Student: The target is a putative PIN-family toxin component of an Actinomycetota toxin-antitoxin system.

Target sequence: MTRAVLDPNVLISAFISQRGSSPDRIVRAWREGAFELVVSPKLLAELTEVLDRPKFRRQSADGRASAYVRTLAAGASRHGDPPDPPPVSPDADDDYLFALARAAGADAVVSGDQHLTGLAAPSPPVLTPRQFLERLQRARP

Starting nanobody: QVQLQESGGGLVQAGGSLRLSCAASGNLADLLLVGWYRQAPGKEREFVAAIYNSGDTYYADSVKGRFTISRDNAKNTVYLQMNSLKPEDTAVYYCASIDYGYWGQGTQVTVSS

The two are predicted to dock like this:
């Protein structure tokens, strides 16, 4: 089964976007058991902090953000964050995603961020949300 | 549903210790991942430590070896033991249910030199 780390921005986009977007389709595919989603305390902590910000208050109302983060934390594959992640990205705040992905044996890091998609030879590879959906479709019998 | 309330903040000299408490109004065992964040003046709120309901713990690099997070389900409380405090640890400390997105009101920690 495909195993992936999703950039927190992909998870946030899935939460706030219109139905049918690539991030929305990825999270729906995960709920349907199409791939194993890898999360960590740092990744979940970032997601929870961002969704508490004023710009997301309306989308987070009535317990919607809470239900979303709970579903991820309870249903995803939970892994630890390796200490001292090696520098791999122009933005050091993203380095932990690759350390997590390698420690968890993930096949990809999924992100639309040009800082990540522009890396020459990341390990594991970076796929855009669209590329990841295409990979999932090819893996189904 | 679950309310979180921090306590134990205060003024302490550099090198000293403090223990923060985070009391949950509901059943703490239902929270999969509880953590501490902190926010210094003029800075973004940052992750400090987290503990799973299994007891597994995780720490930010800046506090590793000095801070210890623990939980006591019988008392419905998560603790942050802070040792070898530095002026750079001065911040408002927030307890949060990371998996539910519930936040406490914060408790001030001030470390004087």
């Amino acid at each position: 089964m495909t195993r992936a780390v999703l950039d927190p921005n992909v998870l946030i986009s899935a939460f706030i976007s219109q139905r049918g977007s690539s991030p929305d389709r990825i999270v729906r595919a995960w709920r349907e058991g199409a791939f194993e989603l890898v999360v960590s305390p740092k990744l979940l902590a970032e997601l929870t902090e961002v969704l508490d910000r004023p710009k997301f208050r309306r989308q987070s109302a009535d317990g919607r953000a809470s239900a979303y983060v709970r579903t991820l934390a309870a249903g995803a594959s939970r892994h630890g964050d390796p200490p001292d992640p090696p520098p791999v990205s122009p933005d050091a705040d993203d380095d932990y995603l690759f350390a997590l992905a390698r420690a968890a044996g993930a096949d990809a890091v999924v992100s639309g961020d040009q800082h990540l998609t522009g890396l020459a030879a990341p390990s594991p590879p970076v796929l855009t949300p669209r590329q990841f959906l295409e990979r999932l479709q090819r893996a189904r019998p | 549903q679950v309310q979180l309330q921090e306590s134990g903040g205060g003024l302490v000299q550099a090198g000293g210790s403090l223990r923060l408490s985070c009391a949950a109004s509901g059943n703490l065992a239902d929270l999969l991942l509880v953590g501490w964040y902190r926010q210094a003046p003029g800075k973004e709120r940052e992750f400090v430590a987290a503990i799973y309901n299994s007891g597994d713990t995780y720490y930010a690099d800046s506090v590793k070896g000095r801070f210890t997070i623990s939980r006591d389900n019988a008392k419905n409380t998560v603790y942050l033991q802070m040792n070898s405090l530095k002026p750079e640890d001065t911040a408002v400390y927030y307890c949060a249910s990371i998996d539910y997105g519930y936040w406490g009101q914060g408790t001030q920690v001030t470390v004087s030199s």

With each chain numbered sequentially, how does the nanobody sit?

Tutor: It lies against a mostly helical face. Its L32 in CDR1 covers target A73 and A74, while L33 and the CDR2 tyrosines Y52 and Y58 surround target P41. CDR3 reaches target L44, A45, T48, S66 and R70. Framework Y37, F47, R45 and W103 meet target A45, T48, E49 and D52. Every structure and outcome here comes from computation, not an assay.

Student: What does Y52V+N53L do to the nanobody? Y52 rests on target P41, and N53 grazes target R78.

Tutor: Predicted binding is far weaker, with no reliable placement. Valine may be too short to replace the ring against proline, though N53L could contribute.

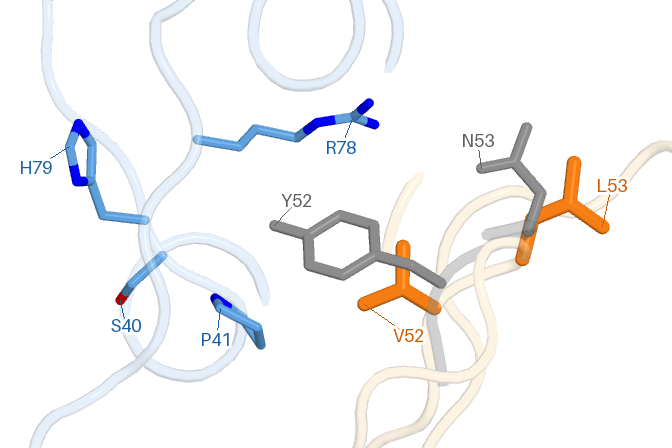
Y52V+N53L near target P41 and R78, with old side chains gray, new ones orange and target residues blue. These views use one predicted model apiece and draw its polar contacts as dashes; some don't hold up in repeat predictions, and the text doesn't count them.

Student: And L33G+Y58K? L33 touches target P41 and L44; Y58 touches P41 and G80.

Tutor: This mutant scores far below the start and finds no settled position. Both changes probably strip nonpolar cover from target P41.

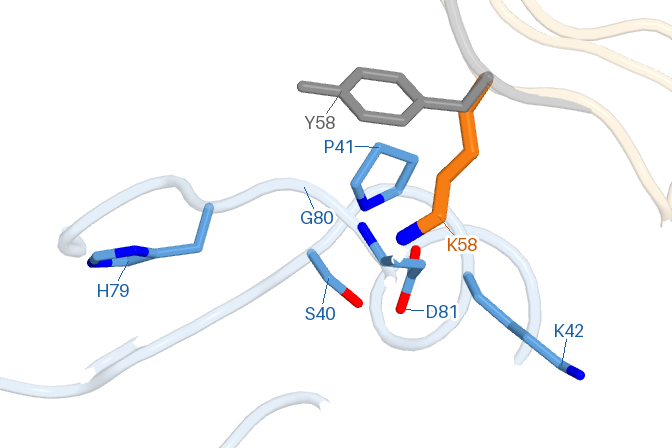
Y58K overlaid on the earlier pose, near target P41, K42 and G80.

Student: What about L32D+Y58I, changing that tyrosine and the leucine over target A73 and A74?

Tutor: The modelled interaction gets much weaker, and the arrangement is uncertain. Alanine methyl groups offer a charge no partner, so aspartate may fit poorly, but the ring at 58 is gone too.

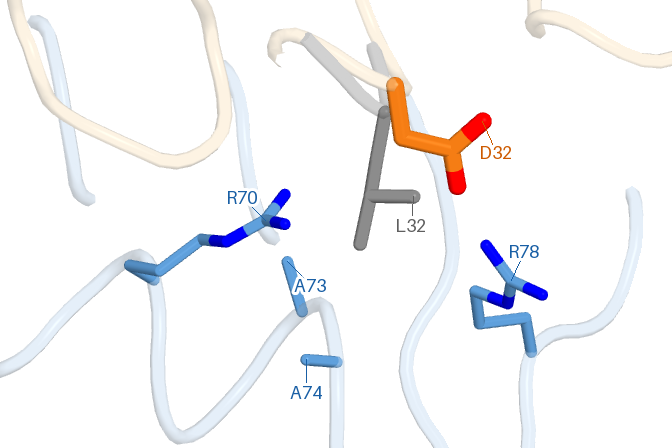
L32D overlaid on the earlier pose, beside target A73 and A74.

Student: How does L32M+Y52W fare? Those residues contact the target's two alanines and P41, respectively.

Tutor: It is predicted to strengthen binding and becomes the best design so far. M32 keeps both alanines and adds target R70, while W52 spans target P41, L44 and R78. Broader coverage plausibly helps, though neither change is tested alone.

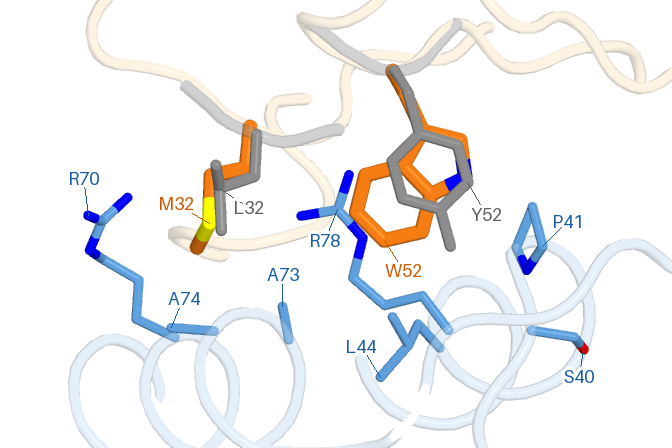
L32M+Y52W among target P41, L44, R70, A73, A74 and R78.

Student: Building on that, L31F+Y100R? L31 has no lasting target contact. Y100, in CDR3, leans on target R70, and its backbone hydrogen-bonds to target S66.

Tutor: Predicted binding is stronger again, so both changes carry forward. F31 makes no lasting contact either, and R100 lies against target R70 despite their like charges. The contacts don't explain the gain.

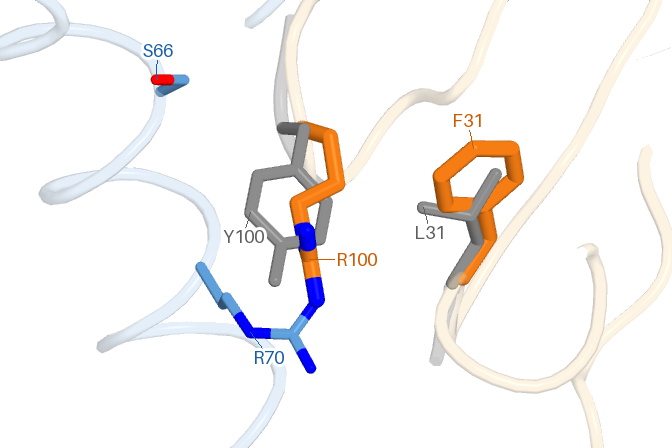
L31F+Y100R, with target S66 and R70.

Student: What happens with Y58D+G101F? Y58 now touches target P41, K42 and D81; G101 only brushes target T48 and S66.

Tutor: It scores below the best design so far. F101 contacts target T48, L51, D52, A65, S66 and V69, and new hydrogen bonds appear elsewhere. However, D58 sits near the target's negative D81, and framework Y37 and R45 lose target E49, including a salt bridge. Those costs may outweigh the added contacts.

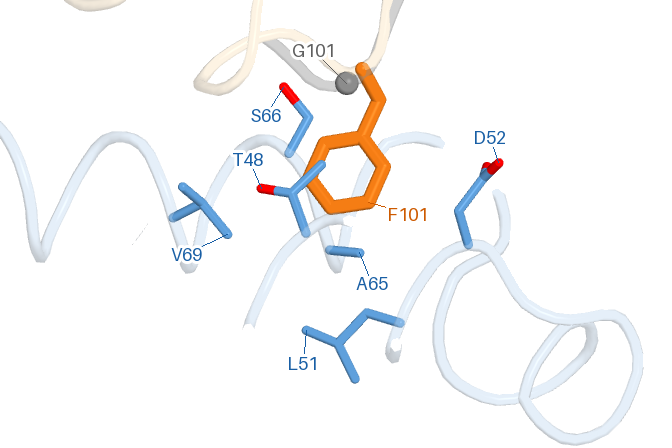
G101F among target T48, L51, D52, A65, S66 and V69.

Student: And I98V+D99Y in CDR3? I98 lies on target L44 and A45, with a backbone hydrogen bond to T48. D99 forms a salt bridge with target R70.

Tutor: The modelled interaction gets far weaker, leaving no dependable structure. Tyrosine cannot supply the negative charge, and valine offers less nonpolar surface; either could matter.

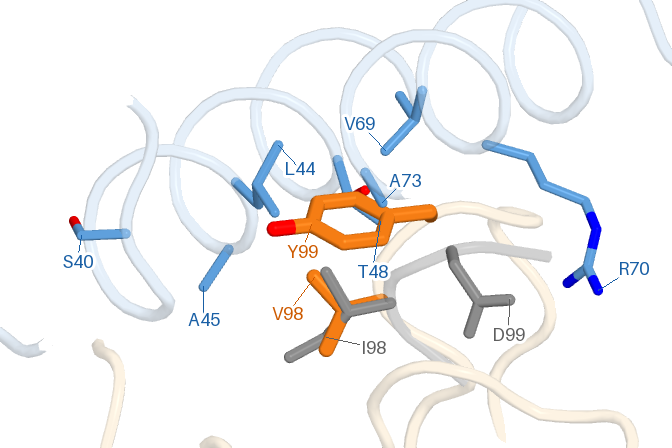
I98V+D99Y overlaid on the earlier pose, near target L44, A45, T48 and R70.

Student: What of M32L+Y58I? M32 covers target R70, A73 and A74, and Y58 meets P41, K42 and D81.

Tutor: Predicted binding is much weaker, without a clear docking position. Leucine already fitted at 32 in the start, so suspicion falls on replacing the flat ring with branched isoleucine.

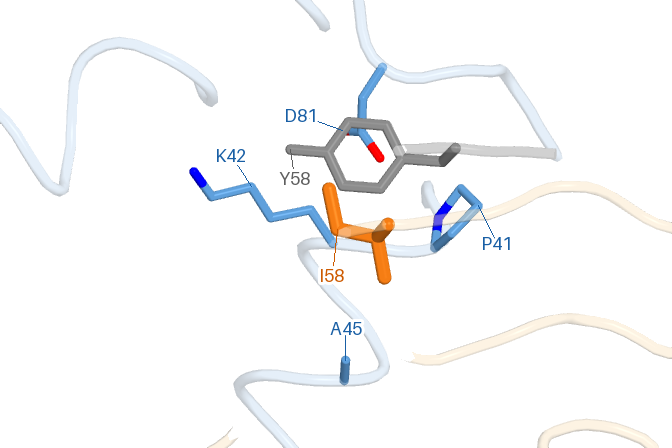
Y58I near target P41, K42 and D81.

Student: Suppose we take M32W+D99Q, changing two residues that contact target R70?

Tutor: That scores far below the best design so far, and its placement is unresolved. Tryptophan may crowd the target's alanines, while glutamine gives up the salt bridge.

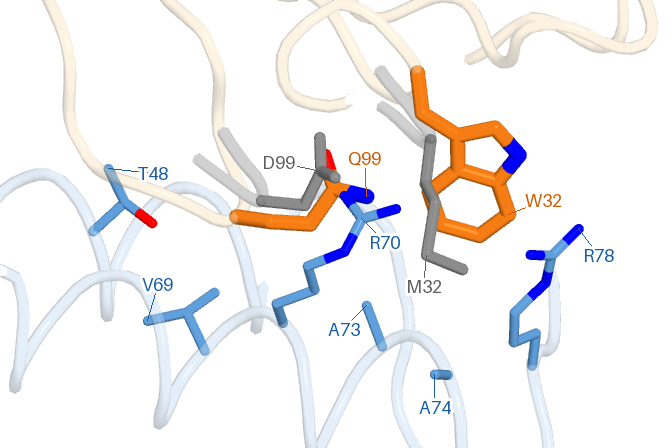
M32W+D99Q overlaid on the earlier pose, near target R70, A73 and A74.

Student: How about L33I+R100D? L33 rests on target P41 and L44, and R100 on target R70.

Tutor: The pair is predicted to weaken binding sharply, with no trustworthy pose. An acid near R70 sounds attractive, but aspartate may lack the length to lie against it. Isoleucine's earlier branching could also spoil the fit at 33.

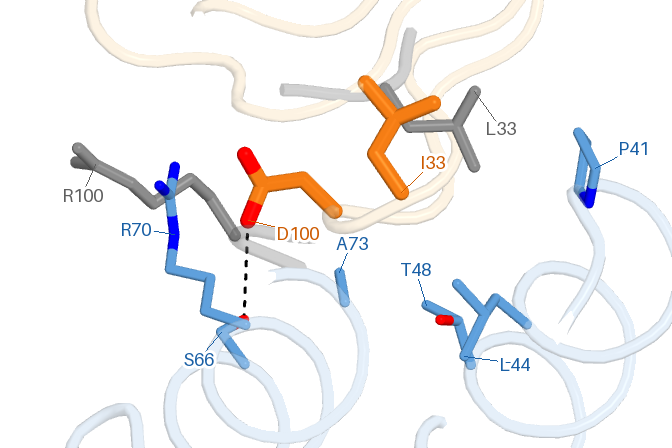
L33I+R100D near target P41, L44 and R70.

Student: And Y58W+R100E, changing the ring beside target P41 and that same arginine?

Tutor: Predicted binding is again far weaker, and the orientation is in doubt. Tryptophan may be too bulky here. Neither mutant with an acid at 100 benefits, although both carry a second change.

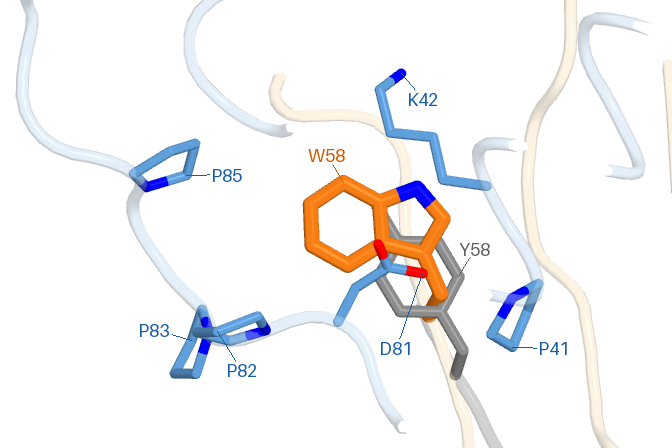
Y58W near target P41, K42 and D81.

Student: What comes of L33A+S54G? L33 contacts target P41 and L44, while S54 in CDR2 has no regular partner.

Tutor: The modelled interaction gets much weaker. Neither new residue holds a target contact. The nanobody's D30 also loses a backbone hydrogen bond to target R70, and M32 loses R70 and A74. This suggests L33 anchors CDR1, though glycine might also loosen CDR2.

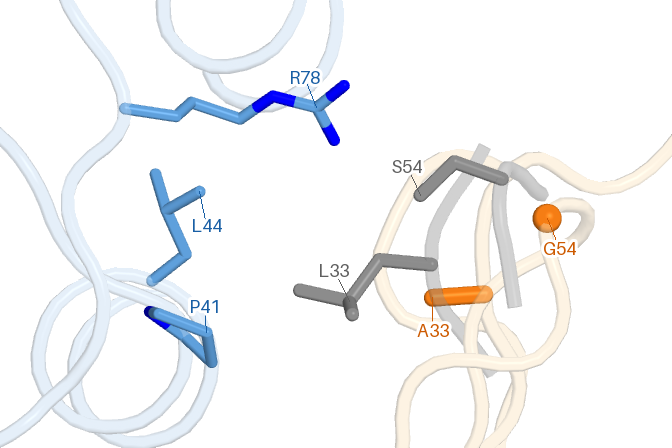
L33A+S54G near target P41, L44 and R78.

Student: Then M32L+N53D? M32 touches target R70 and both alanines, and N53 just skims target R78.

Tutor: This scores above its parent and becomes the best design so far. L32 retains the alanines, D53 forms a salt bridge with target R78, and the backbones of D99 and R100 hydrogen-bond to target R70 and S66, respectively. The new charge pair is a likely contributor, but it is not isolated.

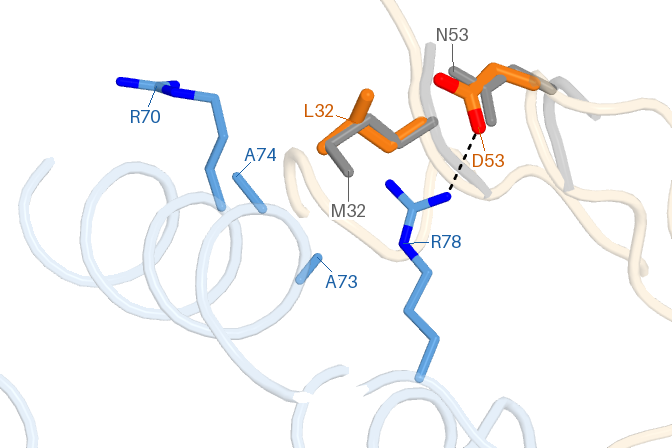
M32L+N53D with target R70, A73, A74 and R78.

Student: From there, Y58H+I98Y? Y58 meets target P41 and G80; I98 meets L44, A45 and T48.

Tutor: Predicted binding is far weaker. H58 keeps the same partners. Y98 retains target A45 and the backbone bond to T48 but loses L44, and the backbone bonds from D99 and R100 disappear. The larger ring may displace CDR3.

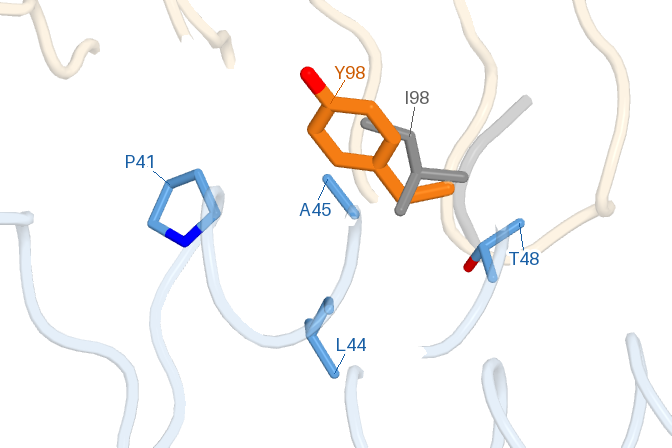
I98Y near target L44, A45 and T48.

Student: What does L32V+L33I do? These leucines cover target A73 and A74, and P41 and L44, respectively.

Tutor: It scores far below the best design so far, with no firm placement. Both replacements branch nearer the backbone, so shape probably matters alongside hydrophobicity.

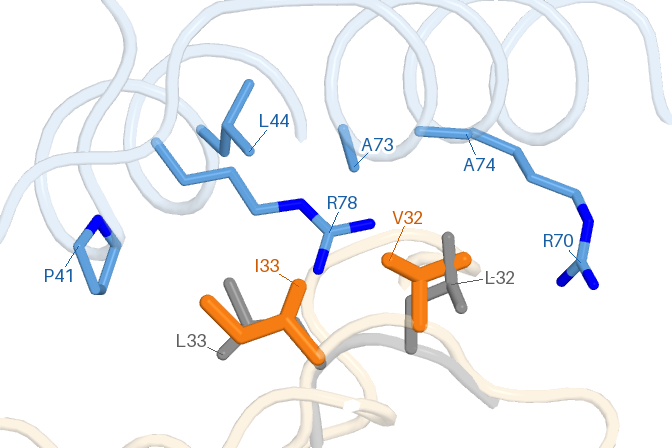
L32V+L33I near target P41, L44, A73 and A74.

Student: And L32K+D99E? L32 lies on the target's alanines, while D99 rests against target R70, with a hydrogen bond between their backbones.

Tutor: The modelled interaction gets far weaker, and no convincing complex emerges. Lysine brings charge to a nonpolar patch and may be repelled by R70. Glutamate keeps the charge at 99, but its extra length may not fit.

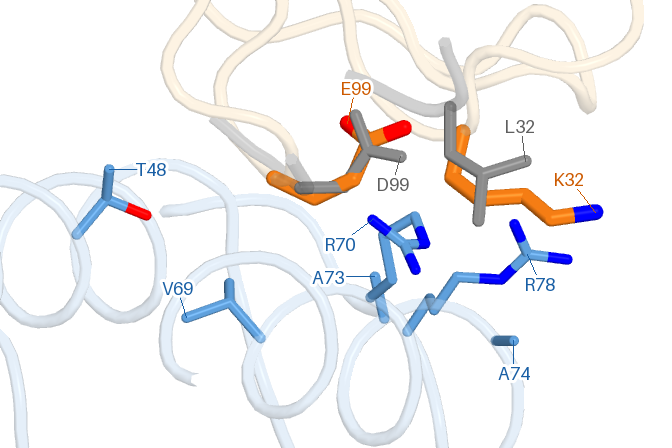
L32K+D99E near target R70, A73 and A74.

Student: What about L32F+Y58R, at the contacts with the target's alanines and with P41 and G80?

Tutor: These changes are predicted to weaken binding greatly, leaving the pose uncertain. Phenylalanine may be too rigid and broad at 32, and arginine may cover proline less well than tyrosine.

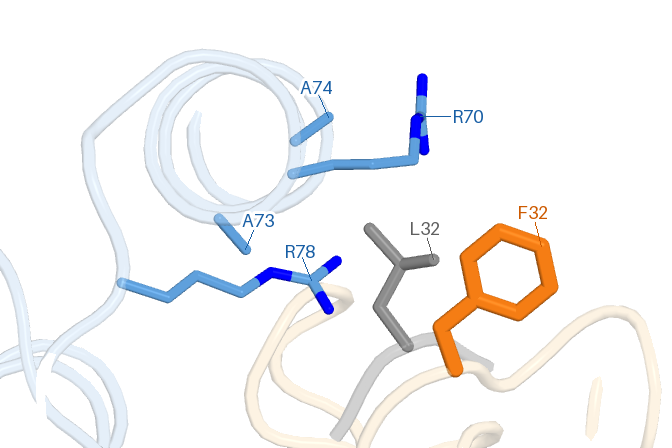
L32F overlaid on the earlier pose, near target A73 and A74.

Student: And Y58R+D99V, changing that tyrosine and the aspartate against target R70?

Tutor: Predicted binding is much weaker, with no credible arrangement. Losing the ring at 58 or the acid at 99 could each account for it.

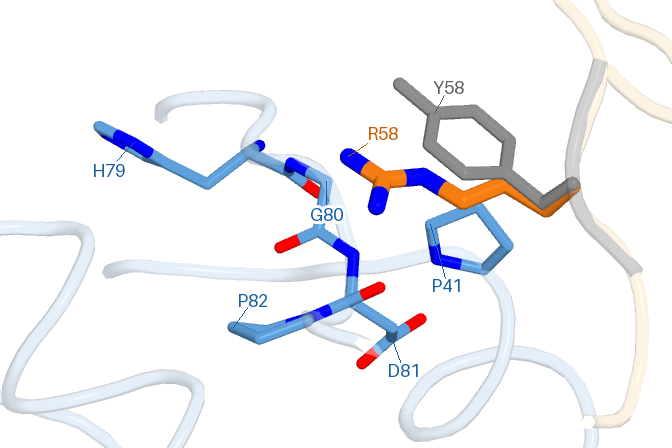
Y58R overlaid on the earlier pose, near target P41, G80 and D81.

Student: Which design is best overall?

Tutor: The one carrying L31F+Y52W+N53D+Y100R, with leucine restored at 32. It scores far above the start, and its predicted interface is confident.

Final sequence: QVQLQESGGGLVQAGGSLRLSCAASGNLADFLLVGWYRQAPGKEREFVAAIWDSGDTYYADSVKGRFTISRDNAKNTVYLQMNSLKPEDTAVYYCASIDRGYWGQGTQVTVSS

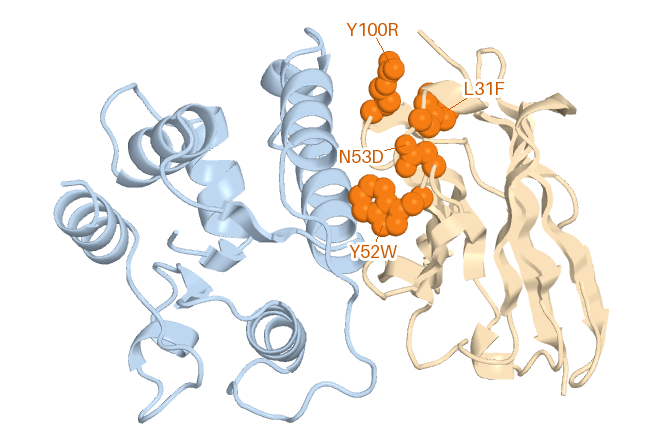
The final complex, with the target pale blue, the nanobody pale orange and side chains differing from the start as orange spheres.

Student: So what does this target want from a binder?

Tutor: The predictions favor nonpolar cover over target P41 and L44, supplied by the nanobody's L33, W52, Y58 and I98. Target A73 and A74 suit leucine or methionine at 32. Acidic side chains at 53 and 99 face target R78 and R70, while CDR3 backbone bonds hold T48, S66 and R70. Framework Y37, F47, R45 and W103 complete the interface, with R45 pairing with target E49 and D52. F31 and R100 belong to the favored design, for unclear reasons.

The predictions argue against charges, rings or valine at 32, acids at 100, and replacing L33, Y58, I98 or D99. Since every mutant pairs two changes, these preferences are inferences, best supported where the same pattern recurs with different accompanying changes.